# Side-chain substitutions in a minibinder for a lipocalin-like protein

The starting design was a 63-residue helical minibinder, modelled against the strands and loops of a lipocalin-like domain-containing protein from Flavobacteriales. All structures here were generated by a model, and all effects on binding were calculated from them rather than measured.

Target sequence: MKKQLLLFAFSALALTSCNDDNLTAYEMDIMKGDWKEVKTEIISGKDNKTVLETTTPEGCTAKNTLFFRTDYYVSYTAYDGNADGTNCHFAAKNEGKYTYDTDSKVLNIQLKGEDGEPDNMSFRVDMLTQTEFRLAQLVGNYDKNGDKVIDVTYITYKR

Starting design: NIEFDFPSFFMRFAFRGLLKKFRSSSKKTAEDERELRRLVRAFRASGSLGDLERLLRALREAV

Predicted structure:
Amino acid sequence: MKKQLLLFAFSALALTSCNDDNLTAYEMDIMKGDWKEVKTEIISGKDNKTVLETTTPEGCTAKNTLFFRTDYYVSYTAYDGNADGTNCHFAAKNEGKYTYDTDSKVLNIQLKGEDGEPDNMSFRVDMLTQTEFRLAQLVGNYDKNGDKVIDVTYITYKR
Amino acid sequence: NIEFDFPSFFMRFAFRGLLKKFRSSSKKTAEDERELRRLVRAFRASGSLGDLERLLRALREAV
Repeated sequence: MKKQLLLFAFSALALTSCNDDNLTAYEMDIMKGDWKEVKTEIISGKDNKTVLETTTPEGCTAKNTLFFRTDYYVSYTAYDGNADGTNCHFAAKNEGKYTYDTDSKVLNIQLKGEDGEPDNMSFRVDMLTQTEFRLAQLVGNYDKNGDKVIDVTYITYKR
Repeated sequence: NIEFDFPSFFMRFAFRGLLKKFRSSSKKTAEDERELRRLVRAFRASGSLGDLERLLRALREAV
């Protein structure tokens, strides 16, 4: 009797693991490829809706590209040039690795700078479709509006 | 602020790279360094995306 119960519980755990692996592979397949930032927002932590500040990429920085592969590779490629977006050229590429948890939607990115020093950030994936990708920064935020609640950086990408 | 917090991770990366290039640049002047210190202080006080963008632009122009 007890041996049969252990075998049953083991089989149930195996099925749960297969489902989680499929969801991870599916979402990482959606995430793969090139993404370009369309805006960065600071949103009030008190209501998670009020936009306190927005910037949009201008000129050659609009070509900056966040790239994911399904083998946990991530890179960030930056471009510089004239302020009007002419004469854009490659400026830097920072490469690294990421992890993604489909249950929590937490994306951890580690990139190496050109100086060789690694840096890390944790994000919550707020939106992920074939054409839109939105990240909420989880670390290094601050209280921008002075209401004693940390305000949150959101970065929106499109392709 | 005790900590130097960035509103954007990717802008933090840009800052690190540009600051390293600025410190090693032979083209920088004492005026460039004074202006950079002013922009850093403004950004630390406000934490705003606008102040960060002005800081990054000044670094790009100085390197």

The binder's first helix set Phe9 and Phe10 into a largely hydrophobic patch that included target Leu66, Tyr76, Leu111, Met121 and Phe123, with binder Phe13 alongside. On the same helix, Arg12, Arg16 and Lys21 formed salt bridges with an acidic stretch comprising target Glu114, Asp115 and Asp119. Elsewhere, the backbone of binder Gly47 hydrogen-bonded to target Tyr142. In the third helix, Leu49 rested on the target's strands and Arg60 paired with target Asp80.

Variant 1. Changing binder Ser48 to Asp and Arg60 to Tyr was predicted to impair binding. Ser48, in the loop before the third helix, had only grazed target Glu53, Tyr142 and Lys144, while Arg60 had supplied the charge opposite target Asp80. The model could not place this variant reliably, and neither substitution could be singled out. The starting design remained the current lead.

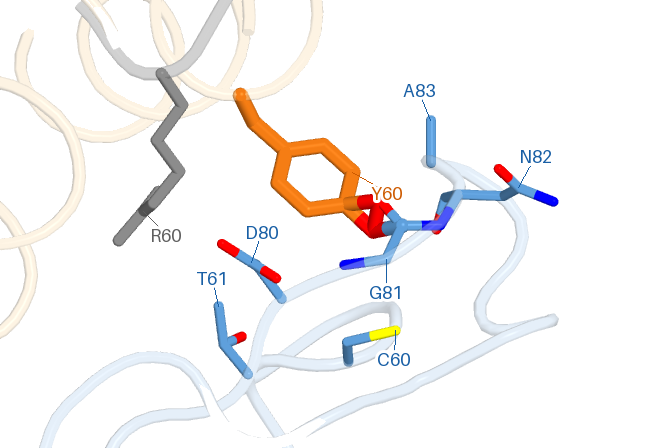
Binder Arg60 to Tyr, with the old side chain in gray, the new one in orange, and target residues including Thr61, Asp80 and Gly81 in blue. Each close-up shows one of several predicted models, with close polar atoms joined by dashes; the text counts only contacts that most of the models share.

Variant 2. Binder Arg60 to Asn left predicted binding about the same. The salt bridge disappeared, but Asn60 still touched target Asp80 and hydrogen-bonded to the backbone of target Gly81. This polar contact, along with packing shifts around the first helix, may have offset the loss. The substitution was not carried forward.

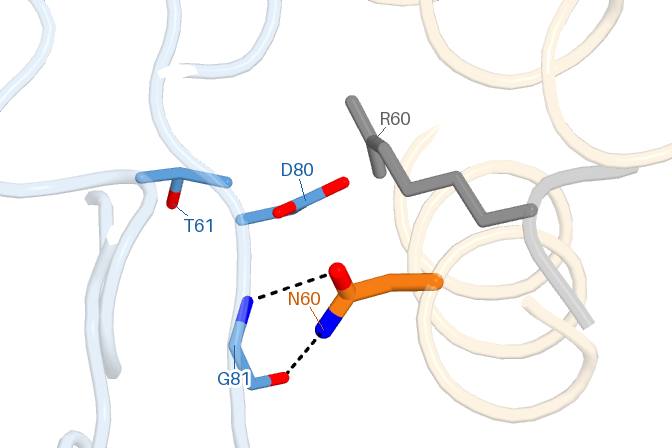
Binder Arg60 to Asn beside target Thr61, Asp80 and Gly81.

Variant 3. Binder Phe13 to Ile, in the first helix, was expected to enhance affinity greatly. The ring had lain against target Leu111, Lys112, Gly113 and Asp119; isoleucine kept Leu111 and Asp119 and reached target Asn94. Binder Lys20 and Lys21 also gained hydrogen bonds to the target backbone at Glu114 and Ala91, respectively, suggesting that a smaller aliphatic side chain let the helix settle more comfortably. This variant became the current lead.

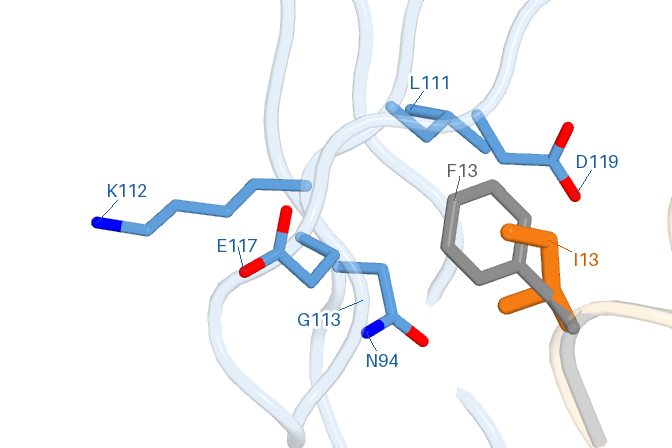
Binder Phe13 to Ile among target Asn94, Leu111, Gly113 and Asp119.

Variant 4. The pairing of binder Leu49 to Glu and Glu61 to Arg was strongly disfavored by the calculation. Leu49 had covered a strand surface including target Thr40, Ile42, Glu53 and Thr55. Glutamate hydrogen-bonded to Thr40 but left Ile42 and brought its negative charge near target Glu37, and the binder's backbone bonds to target Glu53 were lost. Binder position 61 made no lasting contact in either form, so position 49 was the likelier cause, though it was not tested alone.

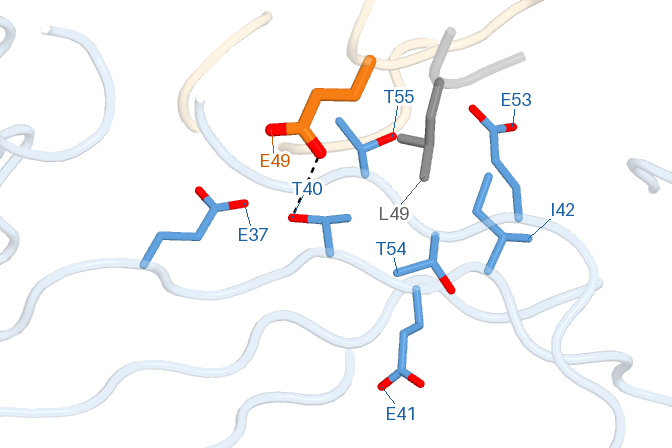
Binder Leu49 to Glu with target Glu37, Thr40, Ile42, Glu53 and Thr55.

Variant 5. Binder Phe9 to Leu together with Lys21 to Arg was predicted to improve binding. Leu9 kept target Met121 and Phe123, gave up contacts around Leu111 and Asp119, and leaned toward Gln137 and Val139. Arg21 exchanged a hydrogen bond to the backbone of target Ala91 for a salt bridge with target Glu114. Either the repacking or the charge pair could have helped, and both substitutions joined Ile13 in the current lead.

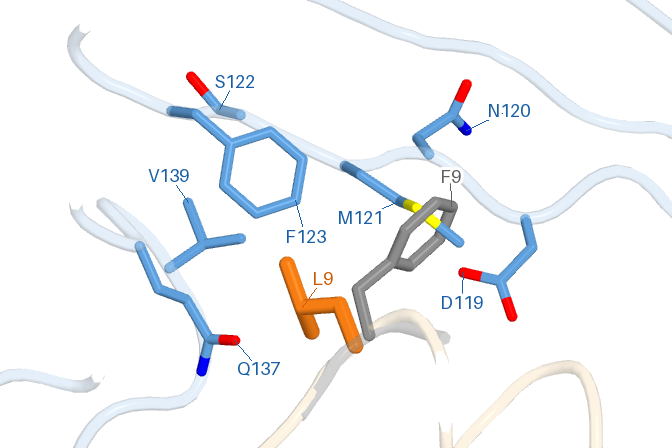
Binder Phe9 to Leu near target Met121, Phe123, Gln137 and Val139.

Variant 6. With Asp5 to Asn and Leu9 to Tyr, the binder was inferior by the score. Asn5, in the opening loop, made firmer contact with target Tyr142. Tyr9 retained leucine's partners and added hydrogen bonds to the backbone of target Ser122 and Val139. However, binder Ile13 lost target Asn94 and Leu111, and binder Phe6 lost its backbone bond to target Gln137. The local gains may have come at the expense of neighboring contacts.

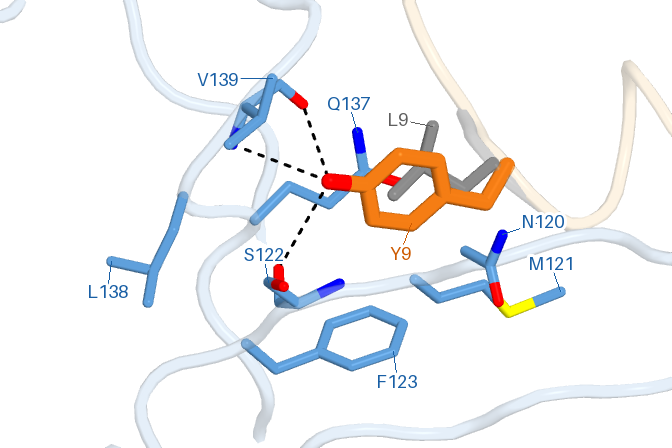
Binder Leu9 to Tyr with target Met121, Ser122, Phe123, Gln137 and Val139.

Variant 7. Leu9 to Pro and Gly17 to Tyr made the binder less likely to bind, by the model. Glycine had scarcely reached the target, whereas Tyr17 met target Ala91 and Ala92. Pro9 still touched target Met121 and Phe123 but lost Val139 and the backbone hydrogen bond to Gln137, consistent with proline having no amide hydrogen to donate. Binder Ile13 also parted from target Leu111 and Gly113. The two substitutions' effects could not be separated.

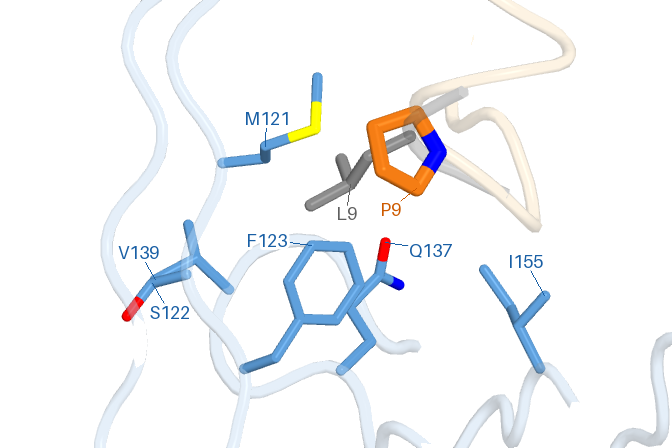
Binder Leu9 to Pro beside target Met121, Phe123, Gln137 and Val139.

Variant 8. Binder Phe10 to Trp combined with Ser48 to Met was expected to reduce affinity sharply. Phe10 had nestled among target Leu66, Tyr76, Met121 and Phe123, while Ser48 had made only glancing contact. Either larger side chain might have crowded its site, but no dependable arrangement of the complex emerged to show this.

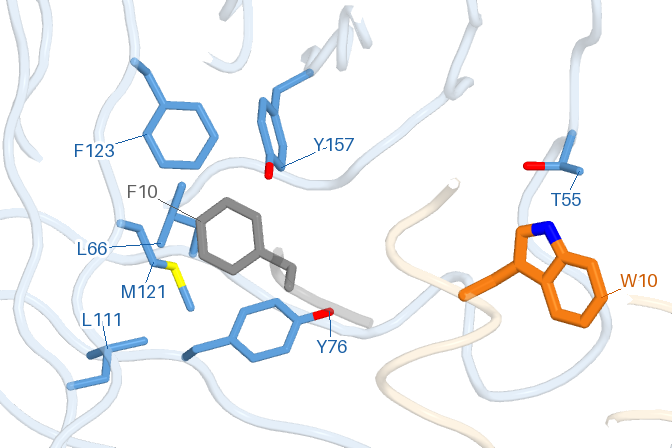
Binder Phe10 to Trp, overlaid on the earlier design's pose, with target Leu66, Tyr76, Met121 and Phe123.

Variant 9. The calculation strongly disfavored binder Arg60 to Phe. Arginine had touched target Thr61 and formed a salt bridge with Asp80, whereas phenylalanine merely lay against Asp80. Since asparagine had been tolerated here, albeit in the starting design, lost charge seemed an incomplete explanation. More plausibly, a bulky nonpolar ring was a poor neighbor for the carboxylate.

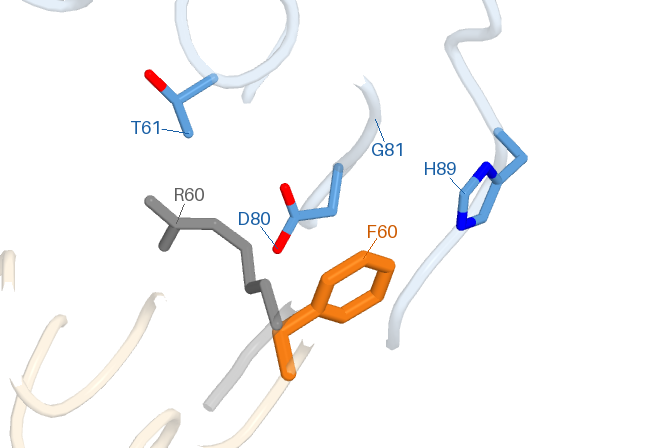
Binder Arg60 to Phe near target Thr61, Asp80, Gly81 and His89.

Variant 10. Binder Gly47 to Ala was predicted to impair binding severely. The glycine backbone had hydrogen-bonded to target Tyr142, and with alanine the binder's placement became uncertain. Glycine can adopt backbone angles that strain other residues, so the loop may have needed that freedom or lacked room for a methyl group.

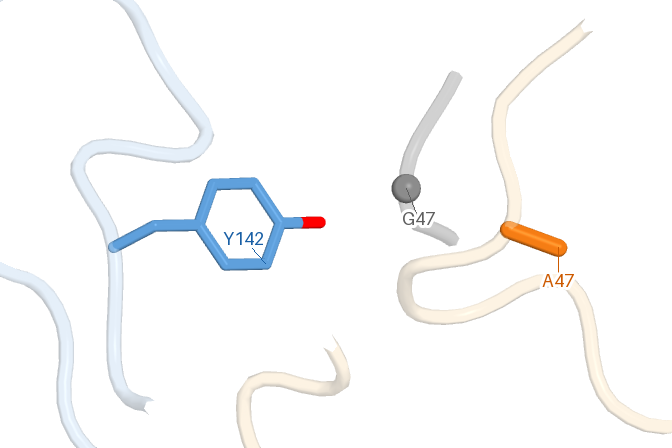
Binder Gly47 to Ala, superimposed on the earlier design's pose, beside target Tyr142.

Variant 11. Binder Arg12 to Leu was far inferior by the score. Arginine had paired with target Asp119 and hydrogen-bonded to the backbone of target Asn120. Leucine could do neither and found no stable partner. Binder Ile13 also lost target Asn94, Leu111 and Gly113, suggesting that Arg12 helped hold this turn of the helix in place.

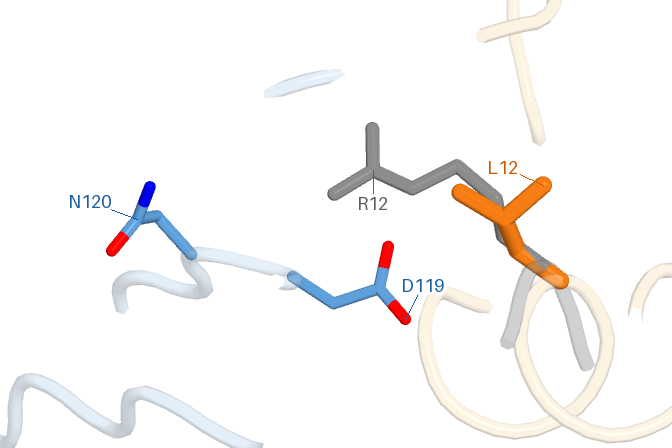
Binder Arg12 to Leu with target Asp119 and Asn120.

Variant 12. Binder Ala14 to Arg and Glu53 to Asn were together favored by the calculation. Alanine had made no consistent contact, but Arg14 reached from the first helix to touch target Ala78 and form a salt bridge with Asp80. In the third helix, binder position 53 shifted from target Thr55 to Glu58. Adding a positive charge and removing a negative one both plausibly suited this acidic surface, although neither was isolated. Both entered the current lead.

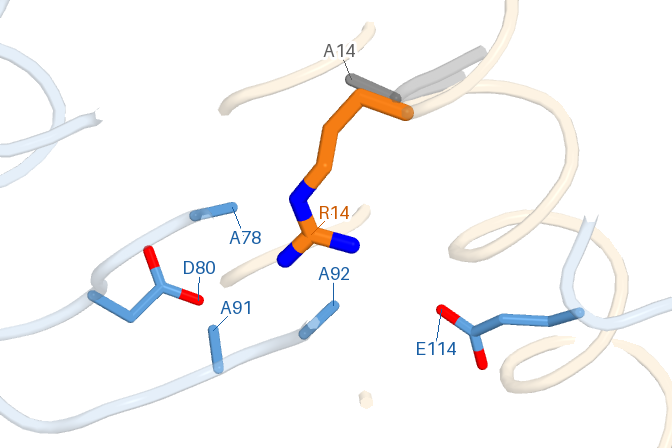
Binder Ala14 to Arg among target Ala78, Asp80, Ala91, Ala92 and Glu114.

Variant 13. Binder Ile13 to Leu was expected to leave affinity essentially unchanged. Leucine preserved the contacts with target Asn94, Leu111, Asp119 and Met121 while trading Gly113 for Tyr76. The site apparently accepted either branching pattern in an aliphatic side chain of this size. The current lead kept Ile13.

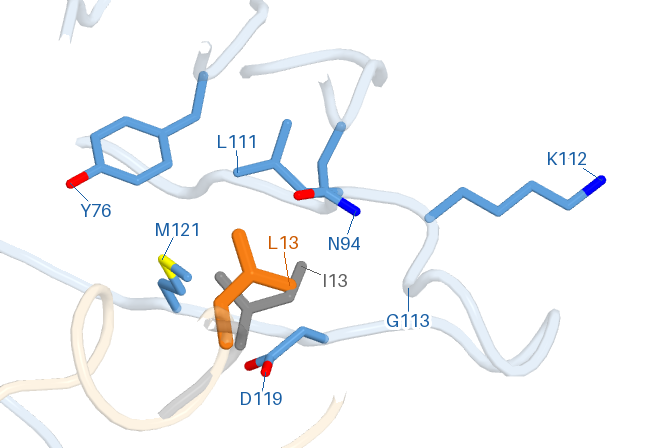
Binder Ile13 to Leu near target Tyr76, Asn94, Leu111, Asp119 and Met121.

Variant 14. A binder carrying Phe10 to His and Leu49 to Met was much less likely to bind, by the model. The substitutions altered both hydrophobic footholds, one around target Leu66 and Phe123 and the other around target Ile42. A polar histidine may have suited the first poorly, but the modelled complex was too uncertain to show new contacts or to rule out a cost from methionine.

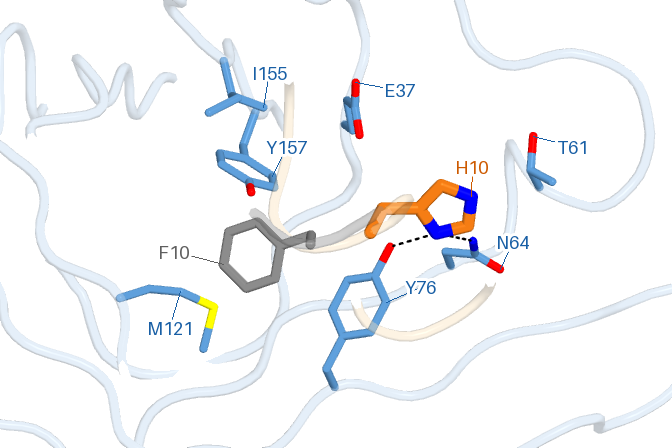
Binder Phe10 to His with target residues including Tyr76, Met121, Ile155 and Tyr157.

Variant 15. Binder Ser48 to Tyr was expected to reduce affinity. Tyrosine rested against target Lys144, which serine had only brushed, while a backbone hydrogen bond between binder Phe6 and target Gly140 disappeared. The ring may have nudged the binder out of position, though the contacts did not establish this.

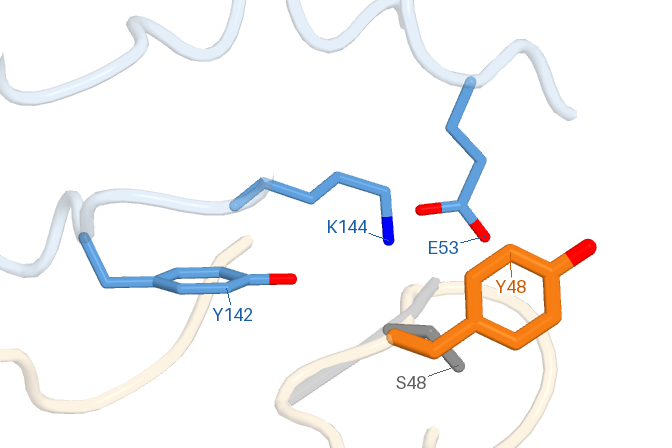
Binder Ser48 to Tyr beside target Glu53, Tyr142 and Lys144.

Variant 16. Binder Ser48 to Trp was predicted to impair binding greatly. Serine had sat lightly beside target Glu53, Tyr142 and Lys144, and with tryptophan the model found no convincing fit. Together with the tyrosine result, this suggested limited room at the loop, even though serine itself made little contact.

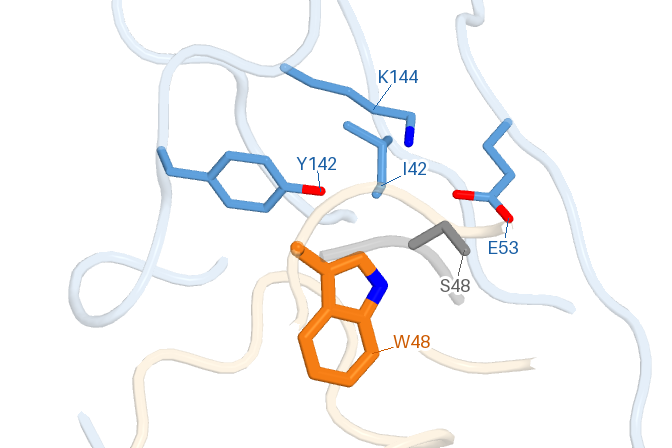
Binder Ser48 to Trp, overlaid on the earlier design's pose, with target Ile42, Glu53, Tyr142 and Lys144.

The best design overall was variant 12, which carried Phe9 to Leu, Phe13 to Ile, Ala14 to Arg, Lys21 to Arg and Glu53 to Asn. It was far superior to the starting design by the score, and its interface was predicted with confidence.

Final design: NIEFDFPSLFMRIRFRGLLKRFRSSSKKTAEDERELRRLVRAFRASGSLGDLNRLLRALREAV

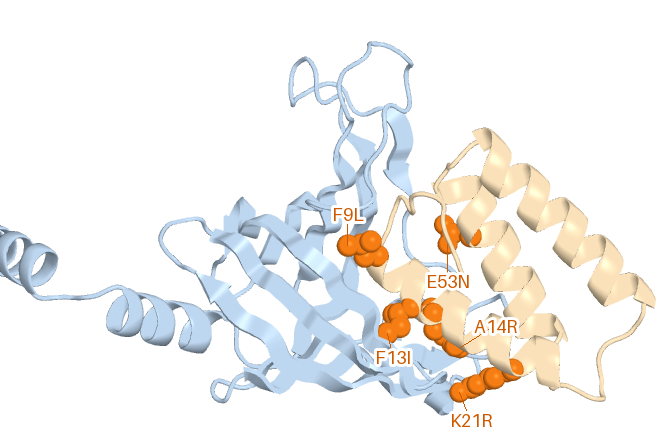
The whole final complex, with the target in pale blue, the binder in pale orange, and side chains that differ from the start as orange spheres.

Against this target, the predictions favored a first helix with a hydrophobic center flanked by positive charges. Binder position 13 was best served by isoleucine or leucine. Leu9 and Phe10 completed the center, although changes at those positions were only tested alongside others. Around them, binder Arg12, Arg14, Arg16 and Arg21 met the target's acidic Asp80, Glu114, Asp115 and Asp119, with the most direct evidence supporting Arg12.

Across the rest of the binder's interface, the predictions favored glycine at 47, a small serine at 48 and a polar residue at 60, with support from paired substitutions for leucine at 49 and asparagine at 53. They argued against aromatic rings at 13, 48 and 60, leucine at 12, and even alanine at 47. More tentatively, they also disfavored tyrosine or proline at 9, tryptophan or histidine at 10, and a negative charge at 49, close to target Glu37.